Side-chain substitutions in a nanobody against a GNAT family N-acetyltransferase

The target was a GNAT family N-acetyltransferase from Methylobacterium, and the binder was a 119-residue nanobody. All structures and binding outcomes here were predicted by computation, and none was measured.

Target sequence: MSGPAPRITRNRSDAEEIAQHLAACSASFVPPLETRVGIADYSEKLARRAERFEAWEADRLVGLVAIYCPENGGDAFVSNVSTVPDRARRGIAQSLLAEALAHARQRARTMSLQVNRRAPALALYRRLGFEAVSEDGDTLTLRLPFVERSEVAPRPSASSERPNPS

Starting design: QVQLVESGGGLVQAGGSLRLSCGASGTTYGINSMGWYRQASGKQRELVASIRDDDRTNYADSVKGRFTISRDNAKNTVYLQMNSLKPEDTAVYYCKARLLNFAGVYDYWGQGTQVTVSS

In silico complex, binder last:
């Protein structure tokens, strides 16, 4: 297929573009996004506060990952992961999330998110190394600890060579 | 998960002032708004004041001009300055934080702090 690859940007989307994107994605969320949040208010917060990783086809925002990332070594949080339905299963969300993880790894000790236990994206998060750390009703809190560069003491754990999560 | 801790309640004479504080800890970066609700004995919990992360505020009509909500984002803390208190303001005051993300809307509540206004 000779179609153009999506253009990838950081922090270029405005609230209206985000709102149009989320409205197009709403039915793909579990539960649907607009039954849970005011899309306009949520989009304004993302535009104002979040670190955003965007995929575009022309002027259309087709993929969005939005995170909150501390500047001083705390815990990062994924607020949004979405791809428009007609571009699903093309690896857009996975690619944007990988960029967000790379960004957060330089700044934070962990990354976490909340997801409905029935959401299809749960499998993606688990493949990326997120693990459930708590649940409340249908909502899971998942966490991914980042590799510790300054760890000096080996641990007697039976787990893999992965760095110890904090 | 967000934990909320209130302080500043107590007994005060009518016409007096109190300042409530609510500190948030945990995954606080996702908090979209914080606010105060109150519940008098035998009544439903009602909104008193709220403040969004863009500093837009909302007040119940019964407290406008007397109460002021404010926040300190560096400390994840919200304050309620209550002036010209009336016996009708007697209630348990609860802090609430609302977090929005792609999984939904999540409300977190503090334990409450008693405010008693005597005549």

Residues are numbered sequentially along each chain, without an antibody numbering scheme, and every substitution was made in the binder.

The starting design engaged the target through all three binding loops. CDR1 lay against target Tyr68 and Pro70 and made backbone hydrogen bonds to target Lys45. CDR2 formed salt bridges with a charged target helix bearing Asp41, Glu44, Lys45 and Arg48. CDR3 reached between the target's helices and strands, where binder Phe102 packed against target Phe29, Ser79, Asn80, Val81 and Tyr125. This design served as the first lead, the best so far, on which substitutions were tried.

Design 1. Arginine in place of Gly30, leucine in place of Arg52 and threonine in place of Asp53 scored below the starting design. Arg52 had paired with target Asp41 and Glu44, and Asp53 with target Lys45 and Arg48. The variant could not be placed reliably. Removing both charges while adding a cation near target Lys45 may have spoiled the electrostatic match.

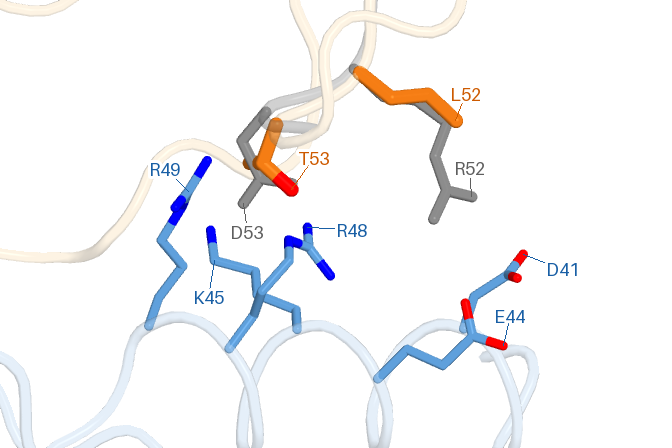
Thr53 and Leu52, overlaid on the lead's pose near target Asp41, Glu44, Lys45 and Arg48, with old side chains gray, new ones orange and target residues blue. In every panel, a dashed line is a polar contact in that particular model; the discussion ignores those that don't recur across predictions.

Design 2. With methionine in place of Val105 in CDR3, the design scored below the current lead. The compact, branched valine had rested against target Arg36 and Val37. Methionine is also nonpolar, but longer and more flexible. Its position was uncertain, so contacts offered no explanation for the loss.

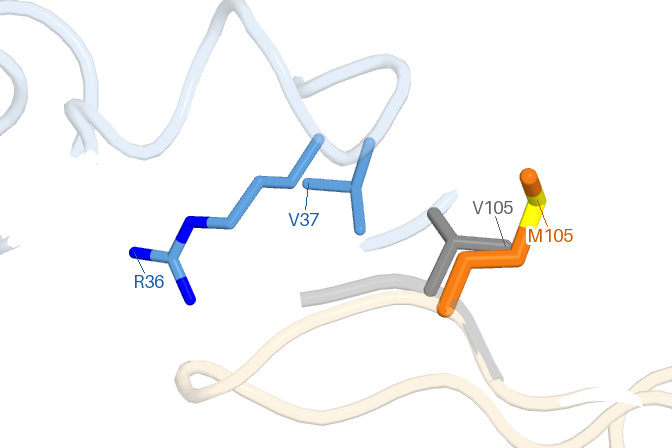
Methionine in place of Val105, beside target Arg36 and Val37.

Design 3. Tryptophan in place of Tyr29, tyrosine in place of Leu99 and serine in place of Tyr108 together scored below the lead. Tyr29 had touched target Tyr68 and Pro70, Leu99 had covered target Phe77, and Tyr108 had hydrogen-bonded to target Gln114. No dependable binding mode emerged. The larger rings may have been crowded, or serine too short to reach the glutamine.

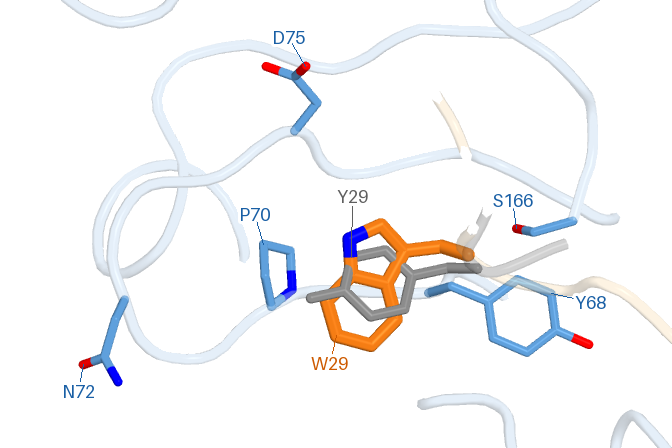
Tryptophan in place of Tyr29, near target Tyr68, Pro70 and Asp75.

Design 4. A design with aspartate in place of Asn32, threonine in place of Asp53 and arginine in place of Phe102 also scored below the lead. Asn32 and Asp53 had both contacted target Lys45. The new complex was too uncertain to interpret, although enclosing a long, charged arginine in the phenylalanine's pocket could have carried a cost in lost hydration.

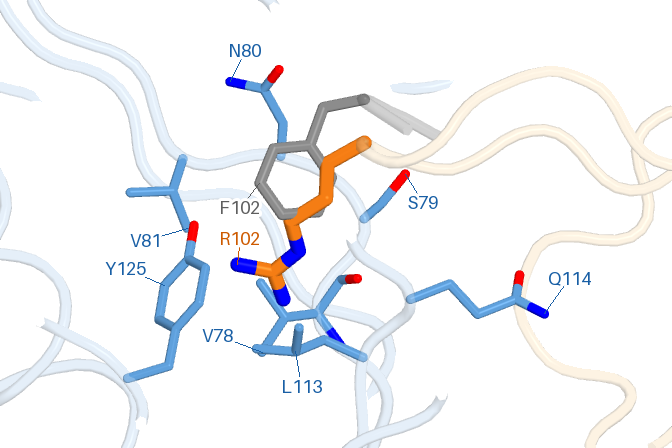
Arginine in place of Phe102, overlaid on the lead's pose near target Ser79, Asn80, Val81 and Tyr125.

Design 5. Aspartate in place of Ile31, leucine in place of Asp53 and tryptophan in place of Phe102 scored far below the lead. Ile31 had bonded to target Lys45 through its backbone. Leucine could not retain the salt bridges of Asp53, and tryptophan may have overfilled the pocket. With no trustworthy placement, neither explanation could be checked.

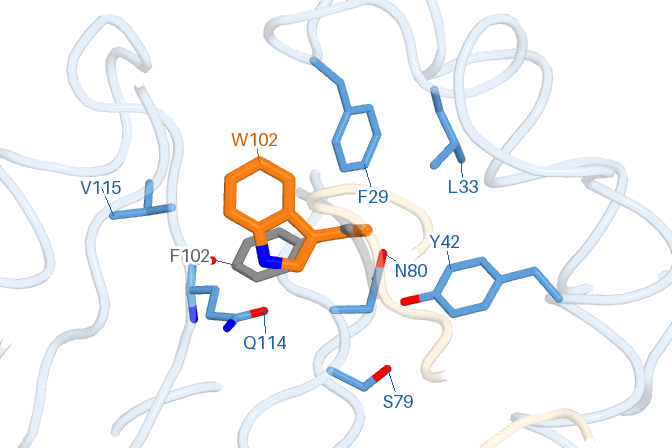
Tryptophan in place of Phe102, among target Phe29, Tyr42, Ser79 and Asn80.

Design 6. Leucine in place of each of Ile31, Phe102 and Tyr106 left the design scoring below the lead. Tyr106 had lain on target Gln114 and Thr139, so two flat rings at the CDR3 interface gave way to branched aliphatic groups. Their new contacts were unresolved, but hydrophobic character alone was apparently insufficient across these sites.

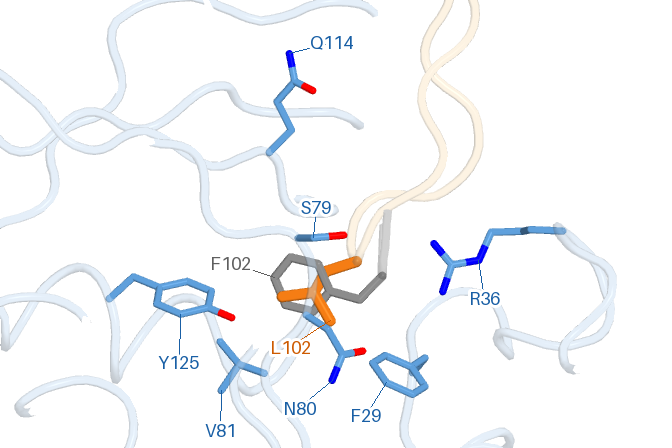
Leucine in place of Phe102, near target Phe29, Ser79, Asn80 and Tyr125.

Design 7. The combination of threonine in place of Asp53, proline in place of Leu99 and aspartate in place of Tyr106 scored far below the lead. It removed the side chains that had met target Lys45, Phe77 and Thr139, respectively, and yielded no convincing complex. Proline restricts the backbone and may also have distorted CDR3.

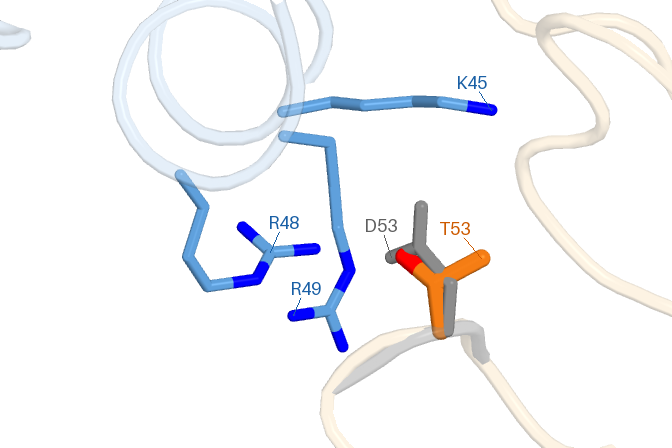
Threonine in place of Asp53, overlaid on the lead's pose near target Lys45, Arg48 and Arg49.

Design 8. Tyrosine in place of Gly30, on its own, scored below the lead. The glycine backbone had hydrogen-bonded to target Lys45, and the variant's orientation was unclear. This part of CDR1 may have needed glycine's flexibility or lacked room for a large side chain, which would also fit the result with arginine in design 1.

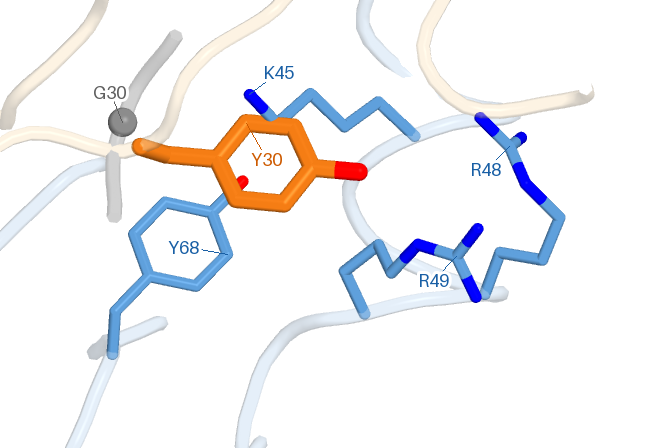
Tyrosine in place of Gly30, overlaid on the lead's pose near target Lys45, Arg49 and Tyr68.

Design 9. Histidine in place of both Asn32 and Arg56, with asparagine in place of Gly104, scored below the lead. Asn32 had leaned on target Lys45, while Gly104 had only grazed target Arg36 and Val37. Histidine, being shorter and usually neutral, probably could not reproduce the salt bridge from Arg56 to target Glu44, though the modelled complex was too doubtful to tell.

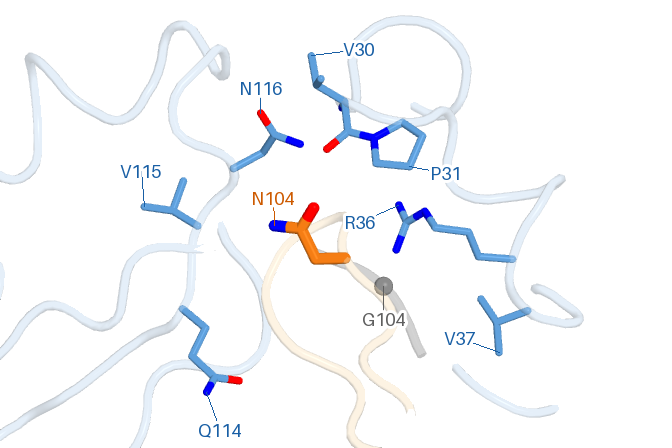
Asparagine in place of Gly104, near target Arg36 and Val37.

Design 10. Lysine in place of Arg52, tyrosine in place of Leu99 and isoleucine in place of Asn101 scored far below the lead. Lysine preserved the charge facing the target's acidic residues. Isoleucine, however, lacked the amide that had bonded to target Gln114, and both CDR3 substitutions altered side chains resting on target Phe77. No reliable structure separated these possible causes.

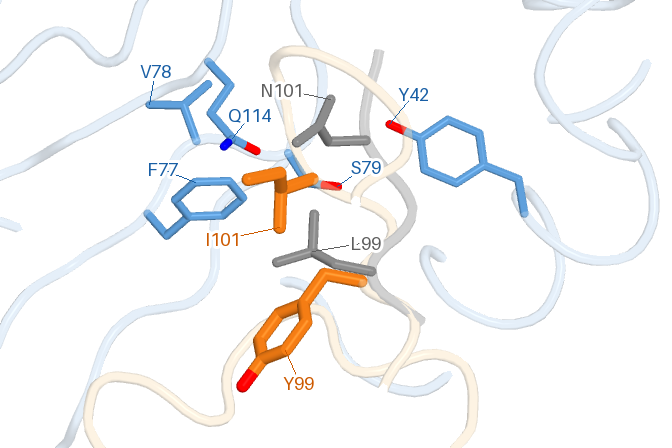
Ile101 and Tyr99, overlaid on the lead's pose near target Tyr42, Phe77, Ser79 and Gln114.

Design 11. Valine in place of Ile31, arginine in place of Gly104 and tyrosine in place of Val105 scored about level with the lead. Val31 kept the backbone bond to target Lys45. Arg104 hydrogen-bonded to target Thr139, and Tyr105 to target Asp41 while still touching target Val37. The binder shifted, however, and Gly30 lost its bond to target Lys45. Gains and losses seemed to cancel, and the starting design remained the lead.

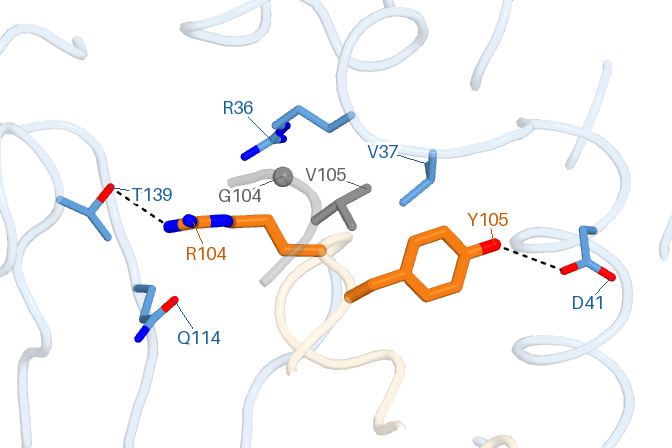
Tyr105 and Arg104, with target Arg36, Val37, Asp41 and Thr139.

Design 12. With glutamine in place of Asp54, tyrosine in place of Ala103 and tryptophan in place of Tyr108, the design scored below the lead. Glutamine removed a negative charge close to target Glu44, which would ordinarily help. But Ala103 had fitted against target Gln114 and Val115, where a ring may have been too bulky, and the hydroxyl of Tyr108 was gone. The resulting contacts remained uncertain.

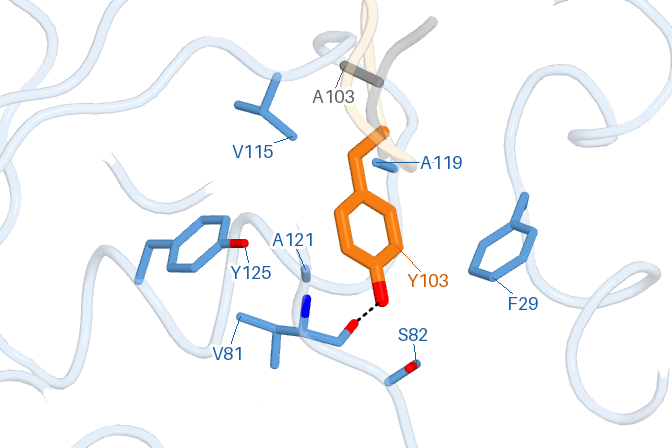
Tyrosine in place of Ala103, near target Phe29, Val115 and Tyr125.

Design 13. Serine in place of Asn101 scored above the starting design and became the current lead. Serine still packed against target Phe77 and Ser79, but lacked asparagine's hydrogen bond to target Gln114. Elsewhere, binder Thr27 reached target Phe77, binder Asp54 no longer lay close to target Glu44, and binder Leu100 lost touch with target Val37. The smaller polar residue may have let the loops settle more favorably.

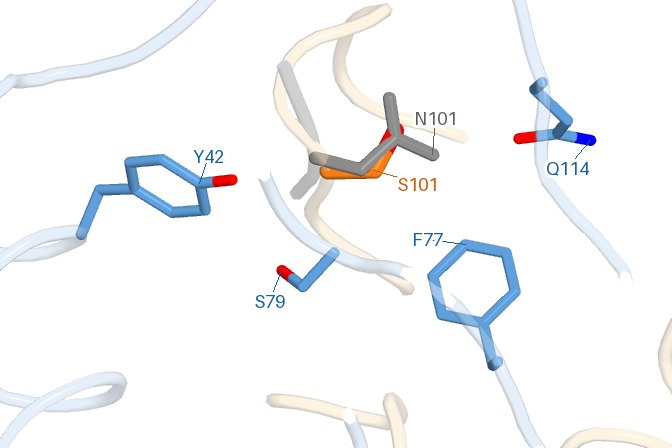
Serine in place of Asn101, with target Tyr42, Phe77, Ser79 and Gln114.

Design 14. Alanine in place of Thr27 and glutamine in place of Phe102, added to the Ser101 design, scored above it and were carried forward. Ala27 made only marginal contact with target Phe77. Gln102 kept the backbone bonds to target Tyr42 and Ser79, and added hydrogen bonds to target Tyr125 and the backbones of target Val81 and Gln114. Binder Ser101 also bonded to target Gln114. The pocket thus offered polar partners that a phenyl ring could not use, a plausible source of the pair's gain.

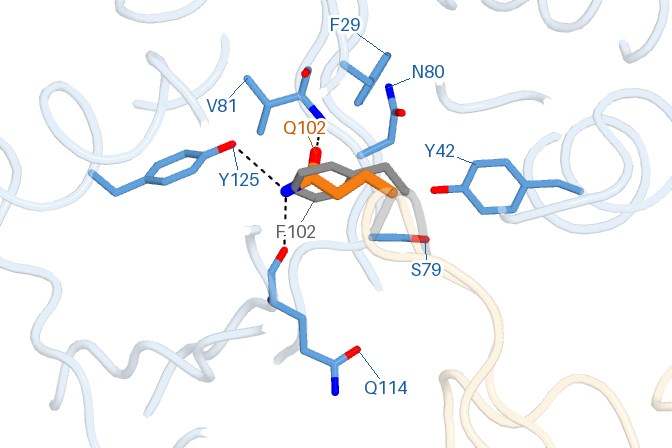
Glutamine in place of Phe102, among target Tyr42, Ser79, Val81, Gln114 and Tyr125.

Design 15. Isoleucine in place of Arg52, asparagine in place of Ser101 and glutamate in place of Gly104 scored far below the current lead. Arg52 had by then been sitting near the like-charged target Arg48, and Gly104 had scarcely met target Arg36 and Val37. No credible arrangement was found. Reversing the helpful serine substitution may have contributed, but its share was not isolated.

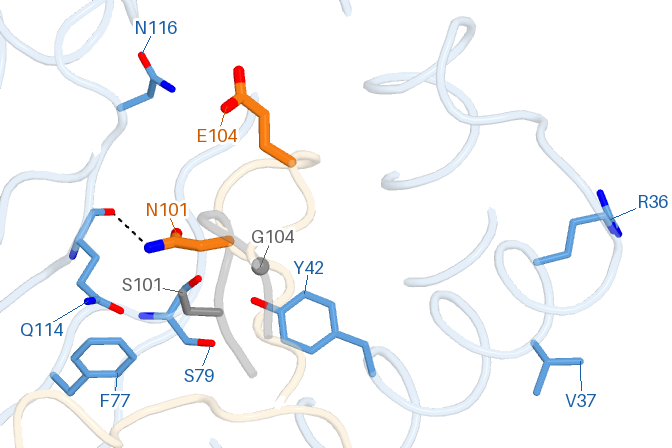
Asn101 and Glu104, near target Arg36, Val37, Phe77 and Gln114.

Design 16. Threonine in place of Ala27, serine in place of Tyr29 and aspartate in place of Asn32 scored above the lead and replaced it. Ser29 gave up contact with target Pro70, stayed against target Tyr68 and hydrogen-bonded to the backbone of target Asp75. Asp32 packed against target Lys45, a complementary charge, while the restored Thr27 only skimmed the surface. A short hydroxyl side chain seemed to suit position 29. Asp32 had also appeared in design 4, so it did not ensure a gain.

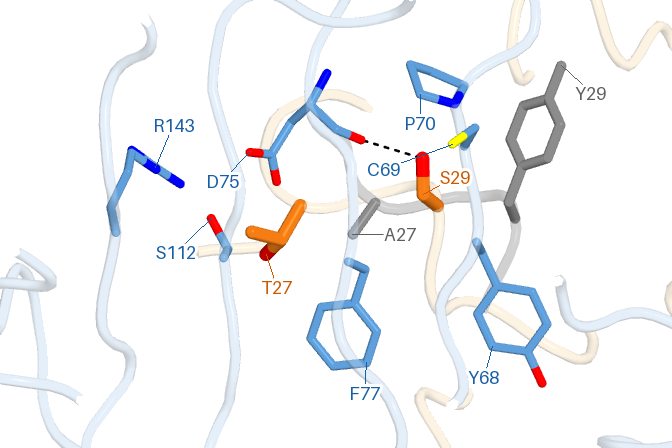
Ser29 and Thr27, with target Tyr68, Pro70, Asp75 and Phe77.

Design 17. Tyrosine in place of Asp53, alanine in place of Gln102 and phenylalanine in place of Tyr106 scored above the lead, and all were kept. Tyr53 traded salt bridges for packing on target Lys45 and Arg49, with a backbone bond to the latter. Aromatic rings can lie well along such long basic side chains. Ala102 lost glutamine's side-chain bonds but retained both backbone bonds. Phe106 lay on target Gln114 and Thr139 without tyrosine's hydrogen bonds, and binder Arg52 paired again with target Asp41. Improved packing may have outweighed the lost polar contacts, though no substitution could be credited alone.

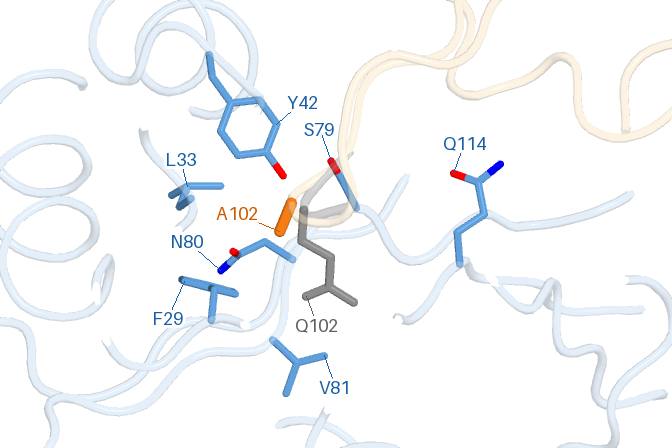
Alanine in place of Gln102, among target Phe29, Tyr42, Ser79 and Asn80.

Design 17 was the best overall. It scored far above the starting design and had a confidently predicted interface. It differed from the start at Ser29, Asp32, Tyr53, Ser101, Ala102 and Phe106.

Final design: QVQLVESGGGLVQAGGSLRLSCGASGTTSGIDSMGWYRQASGKQRELVASIRYDDRTNYADSVKGRFTISRDNAKNTVYLQMNSLKPEDTAVYYCKARLLSAAGVFDYWGQGTQVTVSS

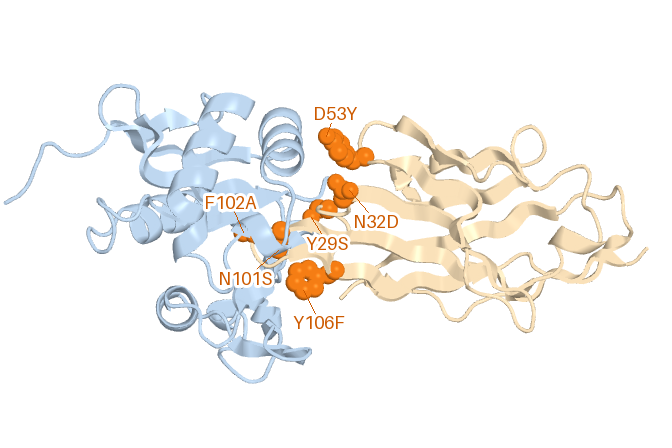
The whole final complex, with the target pale blue, the binder pale orange and side chains that differ from the start as orange spheres.

The predictions favored a CDR3 anchored by backbone hydrogen bonds from position 102 to target Tyr42 and Ser79. Glutamine or alanine at that position appeared in improved designs, so an aromatic ring was dispensable. Serine was preferred to asparagine at 101, the only gain traced to a single substitution. Around this anchor, Leu99 covered target Phe77, Leu100 met target Val37 and Tyr42, and Ala103, Phe106 and Tyr108 gathered around target Gln114.

In the other loops, the predictions favored small hydroxyl residues at 27 and 29 near target Asp75, and glycine at 30. The target's charged helix was matched by Asp32 against its Lys45, Arg52 against its Asp41, and the ring of Tyr53 along its Lys45 and Arg49.

The clearest substitutions to avoid were tyrosine at 30 and methionine at 105, each of which scored lower on its own. Threonine or leucine at 53, tyrosine or proline at 99, and arginine, tryptophan or leucine at 102 appeared only in lower-scoring combinations, so the predicted case against each was less certain.